Engineer: A lysine on one helix of RelE, a bacterial addiction module toxin, sits between two aspartates of our starting antibody Fv.

The target sequence is: MSYRIELTENFKKEAKRLIKKYASLRTEILELGKELAENPTTGIPLGNDVYKIRLGVASKNKGKAGGARVITFVKIIDETVYLLSIYSKGEIDSLTDNEIIDLIRDYL

The starting heavy chain (HC) and light chain (LC) are: VH: QVQLVESGGGLIQPGGSLRLSCAVSGFLFLAEAMTWVRQAPGKGLEWVSVIYAGGRTYYADSVVGRFTISRDNSKNTLYLQMNSLRAEDTAVYYCASAGELLNLTNALVYWGQGTLVTVSS VL: DIQMTQSPSTLSASVGDRVTITCRASQSIDDDLAWYQQKPGKAPKLLIYDADTLQSGVPSRFSGSGSGTEFTLTISSLQPDDFATYYCQQDYDYKRLTFGQGTKVDIK

Modelled complex:
Amino acid sequence: MSYRIELTENFKKEAKRLIKKYASLRTEILELGKELAENPTTGIPLGNDVYKIRLGVASKNKGKAGGARVITFVKIIDETVYLLSIYSKGEIDSLTDNEIIDLIRDYL
Amino acid sequence: QVQLVESGGGLIQPGGSLRLSCAVSGFLFLAEAMTWVRQAPGKGLEWVSVIYAGGRTYYADSVVGRFTISRDNSKNTLYLQMNSLRAEDTAVYYCASAGELLNLTNALVYWGQGTLVTVSS
Amino acid sequence: DIQMTQSPSTLSASVGDRVTITCRASQSIDDDLAWYQQKPGKAPKLLIYDADTLQSGVPSRFSGSGSGTEFTLTISSLQPDDFATYYCQQDYDYKRLTFGQGTKVDIK
Repeated sequence: MSYRIELTENFKKEAKRLIKKYASLRTEILELGKELAENPTTGIPLGNDVYKIRLGVASKNKGKAGGARVITFVKIIDETVYLLSIYSKGEIDSLTDNEIIDLIRDYL
Repeated sequence: QVQLVESGGGLIQPGGSLRLSCAVSGFLFLAEAMTWVRQAPGKGLEWVSVIYAGGRTYYADSVVGRFTISRDNSKNTLYLQMNSLRAEDTAVYYCASAGELLNLTNALVYWGQGTLVTVSS
Repeated sequence: DIQMTQSPSTLSASVGDRVTITCRASQSIDDDLAWYQQKPGKAPKLLIYDADTLQSGVPSRFSGSGSGTEFTLTISSLQPDDFATYYCQQDYDYKRLTFGQGTKVDIK
């Protein structure tokens, strides 16, 4: 049984905005979700079961380094990966620890 | 192709219990929120309960403490355990799903046919 | 709870008429509003999500507009298939997905 994937309300809001700019991102998010179900700890660990994933965006004409970032929280006991945030590389470099804590609060 | 099929409805006395099932086929990867919505005869739609992919559940005030939503991912089945049933719980009960992740919405794309629960002396 | 109030409760119209149904939220729900069509003995059918986005397979004579607290469903030229009851639903508060009371569209 694969890990369940849940998009948080914050992630959905951010994703809707980015997809208006970069239409291919819809497909890239779906492919990421399929990967995370099988490999929930994909990405760079940020501590506390939180990961940062570099996501290439074809319609932005950028590879993984210059595309988008997805922040995840892996709740092992529930076999669930929460997609917390998605942002463009040029807009934000990373989230602060307090921002991540705020995003996780409803899912603990 | 997603299909939702409810079962378990019937006639029950006030104070009784009933468990509804919703069989899901064509299950979408990135599992969606699953929802129960009911409709009393001649009345409008009333949201009852939701369970999210991660297992978190929420209930309408009219049913909290009496109804329990759950899911069994190994059987692709959603449940609604209804206890302490009252006449006002008489309704057609629908299971529904928010649909594909790509829509990024909690709006209910897929609906079952409904199952009738009648609570009567 | 966010209360959703539809108006009118019932309307009569002829084939070819332009029909407008209004939904008002008790607080701002951004664009997190869905519209459903229901015919007697059938399950509801999603028409519009995110206030103005047409669900796949829904005829283009249906359109939605609004944001914040006031929303409108419009049928540009009523067809025989459109005589039904219409419901709005907010999904802004993901913990309580409340419906409007419905609007019945009857043949004149």

Analyst: That is target Lys16, which forms salt bridges with LC Asp32 and Asp50. Every structure and binding effect we discuss is a computed prediction, not an experimental finding. Numbering runs sequentially along each chain and follows no antibody scheme.

Engineer: What does HC L102E, in CDR-H3, do?

Analyst: It is predicted to improve binding and becomes the running best. The backbone hydrogen bond to target Arg26 survives, while leucine's packing against Arg26 and Leu30 goes. Elsewhere, HC Leu30 gains a backbone bond with target Ile5 and HC Ala53 meets target Glu6, though HC Glu100 nears the like-charged target Glu9 and LC Tyr94 loses its bond to target Asp106. No salt bridge to Arg26 appears, so the benefit may come from the interface resettling.

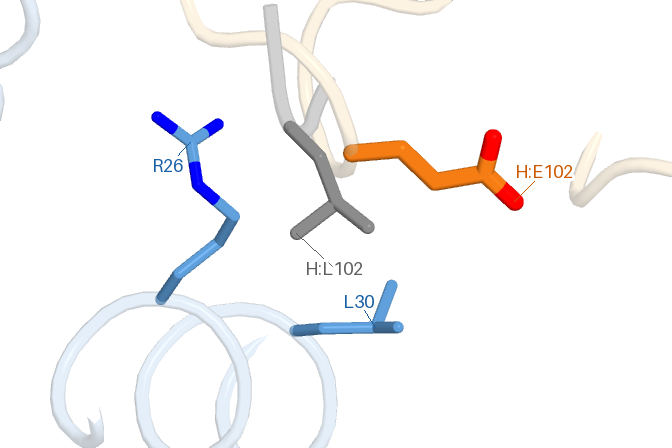
HC L102E beside target Arg26 and Leu30, with the old side chain gray, the new one orange and target residues blue. Here and below, any dashes link polar atoms that lie close in one sampled model; the description keeps to bonds found in a majority of the models.

Engineer: What about HC A53P, in CDR-H2?

Analyst: Here it is predicted to be strongly deleterious. Alanine rests against target Glu6, but the proline candidate has no reliable pose. Proline restricts the backbone, though the contacts do not establish a cause.

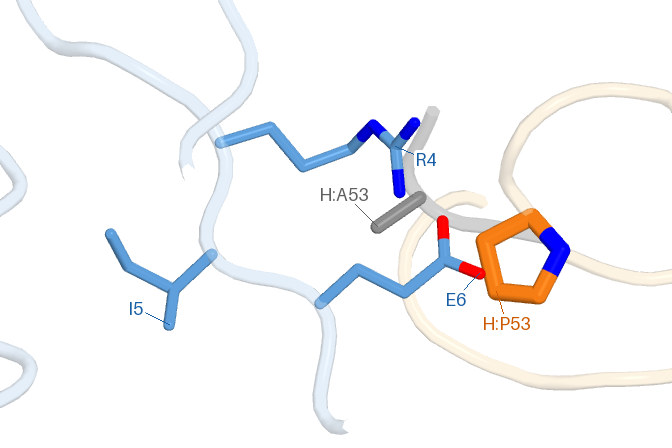
HC A53P beside target Arg4, Ile5 and Glu6.

Engineer: And HC L104H, in CDR-H3?

Analyst: That is expected to hurt badly. Leucine lies against target Ala15, and with histidine the complex cannot be placed with confidence. A polar ring may be a poor match for that small nonpolar patch of helix.

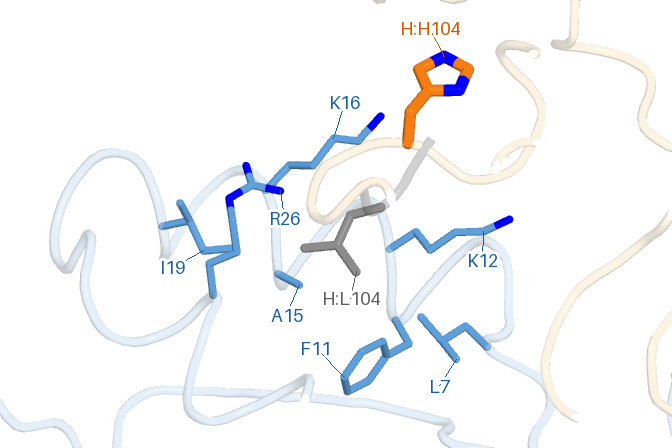
HC L104H laid onto the earlier design's pose, near target Lys12, Ala15, Lys16 and Ile19.

Engineer: How does HC L104Y compare with the running best?

Analyst: It is predicted to bind far more weakly. No dependable arrangement replaces leucine's contact with target Ala15. Tyrosine is longer and more rigid, so shape may be the obstacle.

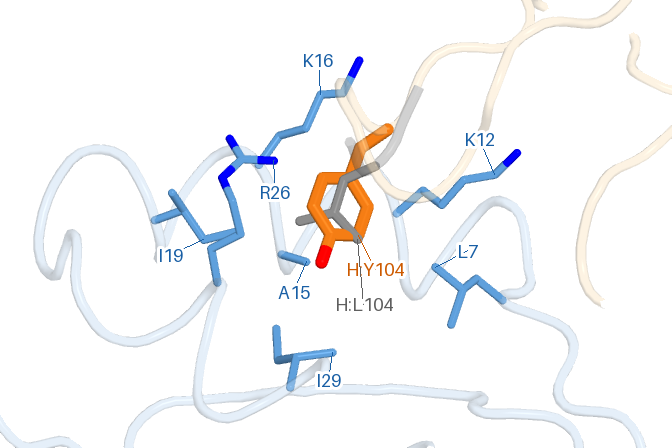
HC L104Y near target Ala15, Lys16 and Ile19.

Engineer: What happens with HC L101V, in the same loop?

Analyst: This edit is predicted to impair binding severely. Leucine reaches target Leu7, Leu30 and Gly33, a nonpolar surface spanning a strand and a helix. The valine candidate's pose is uncertain, but a side chain one carbon shorter plausibly cannot cover that span.

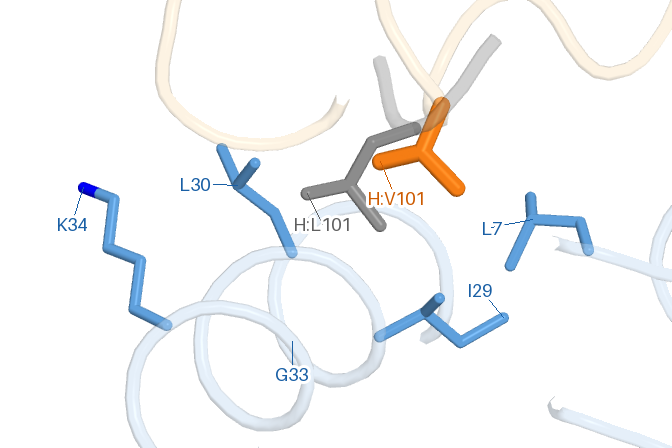
HC L101V among target Leu7, Leu30 and Gly33.

Engineer: Suppose we combine HC L30H/N103D.

Analyst: The pair is predicted to be highly deleterious. In CDR-H1, HC Leu30 packs against target Arg4 and pairs its backbone with Ile5, while HC Asn103 in CDR-H3 only grazes target Arg26. The candidate yields no trustworthy pose, and this result alone cannot divide the blame.

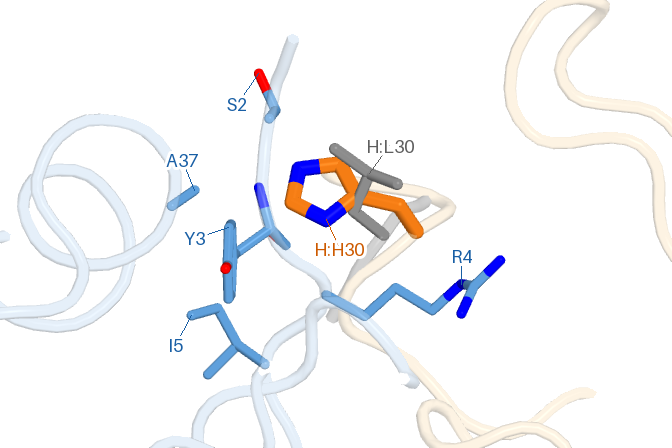
HC L30H laid onto the earlier design's pose, beside target Tyr3, Arg4 and Ile5.

Engineer: What does HC E102Q do?

Analyst: It is predicted to be neutral, so glutamate stays. Glutamine keeps the backbone bond to target Arg26 and adds packing against target Leu30, while HC Leu101 picks up target Ile29. Since the amide does about as well as the acid, negative charge seems unnecessary here.

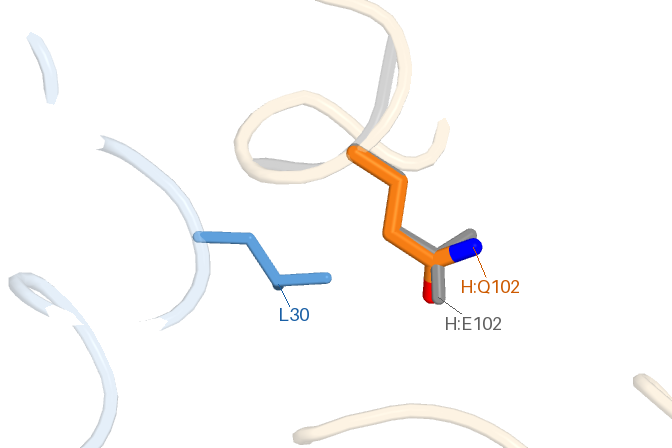
HC E102Q beside target Leu30.

Engineer: And HC R56Y/E102M?

Analyst: Together they are expected to hurt greatly. In CDR-H2, HC Arg56 bonds to the backbone of target Asp106; tyrosine instead bonds to Lys75 and the Tyr107 backbone, and leans on Tyr107. Methionine keeps the bond to target Arg26 and packs against Arg26, Ile29 and Leu30. HC Ala53 gains a backbone bond to target Glu6, and LC Asp32 a salt bridge to target Lys16. HC Glu100 moves clear of target Glu9 but loses its bridge to Lys12, and HC Leu30 loses its backbone pairing with target Ile5. Those losses may outweigh the added contacts, though neither edit is isolated.

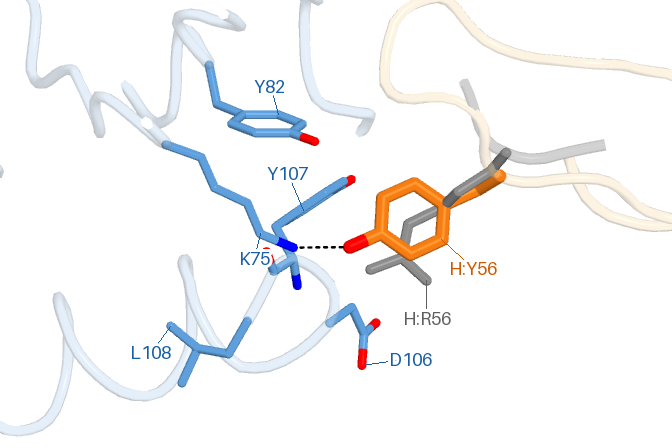
HC R56Y near target Lys75, Asp106 and Tyr107.

Engineer: What about HC N103D alone?

Analyst: It is predicted to impair binding, though less than when paired with HC L30H. Both asparagine and aspartate merely brush target Arg26, so the contacts do not explain the decline.

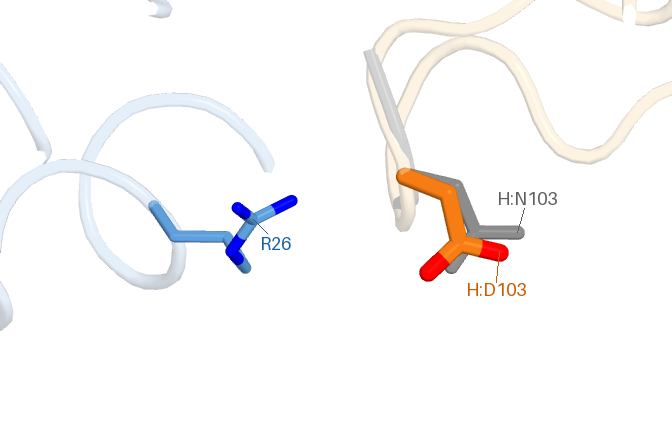
HC N103D beside target Arg26.

Engineer: How does HC L104W fare?

Analyst: Much weaker binding is predicted. Leucine's fit against target Ala15 gives way to an unresolved pose. Histidine, tyrosine and tryptophan all behave this way, suggesting that the spot accommodates a branched aliphatic chain better than a ring.

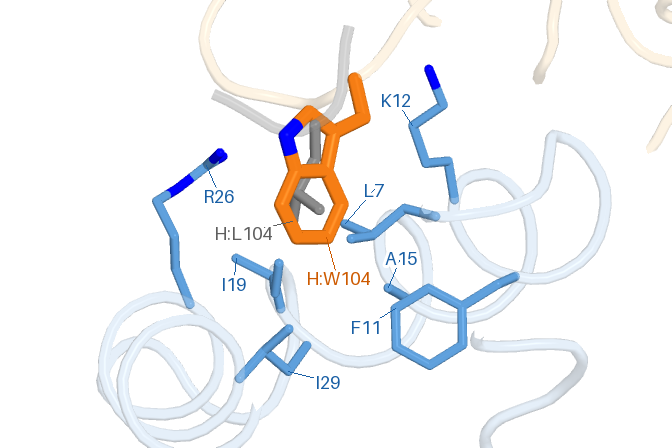
HC L104W near target Phe11, Lys12, Ala15 and Ile19.

Engineer: What comes of HC E100Q/LC D32N?

Analyst: This candidate is predicted to bind more tightly, and both edits join the running best. In CDR-H3, HC Glu100 bridges to target Lys12 but sits near the negative Glu9. Glutamine holds Lys12 through a hydrogen bond without that repulsion, a plausible source of the gain. LC position 32, in CDR-L1, has no stable target contact just before or after the edit, but its contribution cannot be separated.

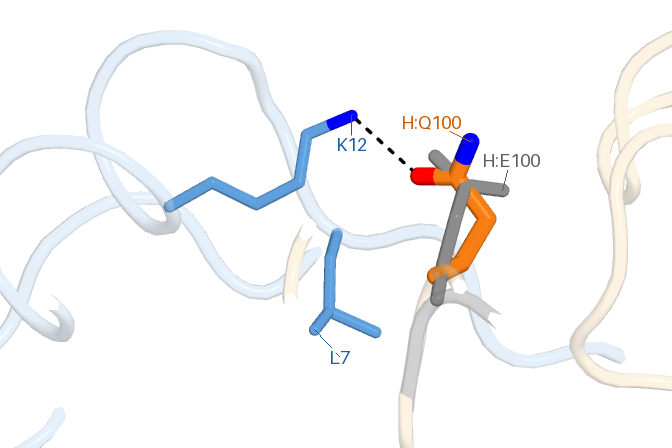
HC E100Q beside target Leu7 and Lys12.

Engineer: On that background, what about HC R56N/L101V?

Analyst: The combination is expected to hurt substantially. Asparagine gives up arginine's bond to the target Asp106 backbone and finds no lasting partner. Valine retains target Leu30 but loses Leu7 and Gly33. Both shorter side chains seem to lack reach, consistent with the earlier valine result.

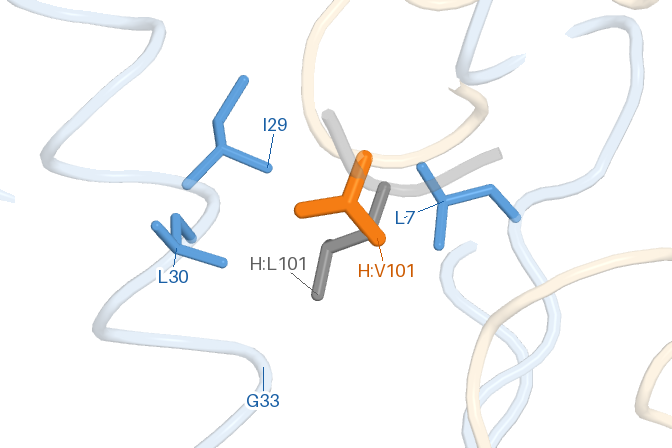
HC L101V among target Leu7, Ile29, Leu30 and Gly33.

Engineer: And HC L30D?

Analyst: It is predicted to impair binding sharply. Leucine's packing on target Arg4 dwindles to a glancing touch, and the backbone bond with Ile5 disappears. HC Leu101 also loses target Leu30, although LC Tyr94 regains its bond to target Asp106. An opposite charge near arginine apparently cannot replace nonpolar packing that may steady the backbone pairing.

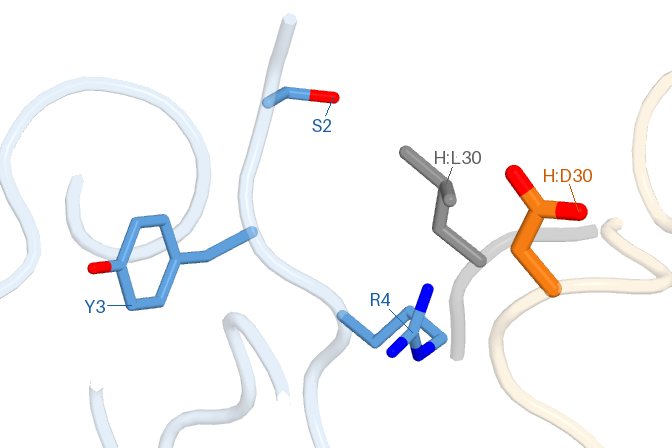
HC L30D beside target Ser2, Tyr3 and Arg4.

Engineer: What does HC A53P do on the present running best?

Analyst: Now it is predicted to be beneficial, and it is carried forward. Alanine touches only target Glu6, whereas proline's ring lies against both Ile5 and Glu6 on the strand. This candidate differs from the earlier proline one only by HC E100Q/LC D32N, so the effect appears to depend on background, for reasons the contacts leave open.

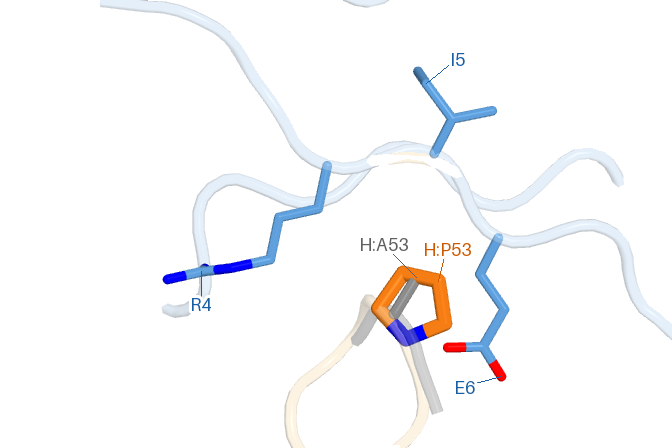
HC A53P beside target Arg4, Ile5 and Glu6.

Engineer: And HC P53R?

Analyst: That is predicted to be strongly deleterious, so proline stays. Its packing against target Ile5 and Glu6 gives way to no credible pose. Arginine may be too bulky so close to the strand, despite the nearby acid.

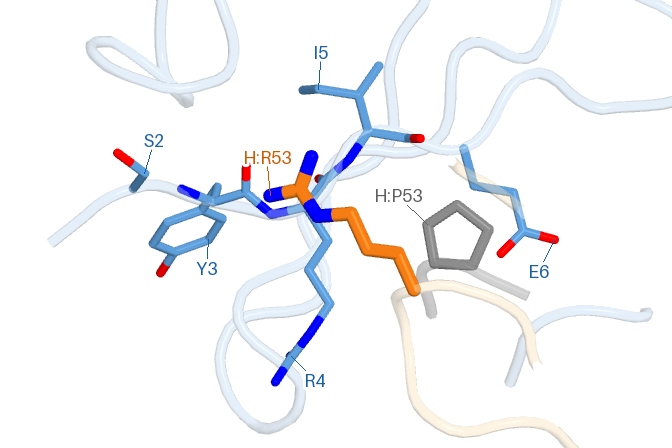
HC P53R laid onto the earlier design's pose, beside target Arg4, Ile5 and Glu6.

Engineer: Which design is best overall?

Analyst: The one carrying HC A53P/E100Q/L102E and LC D32N. It is predicted to bind far more tightly than the start, with a confidently modelled interface.

Its sequence is: VH: QVQLVESGGGLIQPGGSLRLSCAVSGFLFLAEAMTWVRQAPGKGLEWVSVIYPGGRTYYADSVVGRFTISRDNSKNTLYLQMNSLRAEDTAVYYCASAGQLENLTNALVYWGQGTLVTVSS VL: DIQMTQSPSTLSASVGDRVTITCRASQSIDDNLAWYQQKPGKAPKLLIYDADTLQSGVPSRFSGSGSGTEFTLTISSLQPDDFATYYCQQDYDYKRLTFGQGTKVDIK

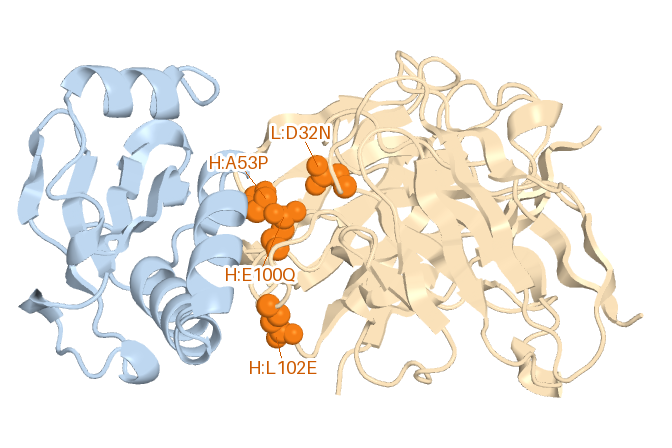
The whole final complex, with the target pale blue, the binder pale orange and side chains that differ from the start as orange spheres.

Engineer: So what does this target want from a binder?

Analyst: The predictions favor leucine at three HC positions: 30 against target Arg4, with its backbone paired to Ile5; 101 against target Leu7 and Leu30; and 104 against target Lys12, Ala15 and Lys16. Around them, HC Arg56 reaches the backbone of target Asp106 through Leu108, HC Asn106 bonds to target Glu9 and Lys12, and LC Asp50 bridges to target Lys16, though the latter two are never varied.

They also favor polar glutamate or glutamine at HC 102, neutral glutamine at HC 100 together with LC Asn32, and, with that pair present, compact proline at HC 53. They disfavor rings at HC 104, valine at HC 101, aspartate at HC 30 or 103, arginine at HC 53, and both combinations that replace HC Arg56. Extra contacts or a nearby opposite charge do not by themselves bring tighter predicted binding.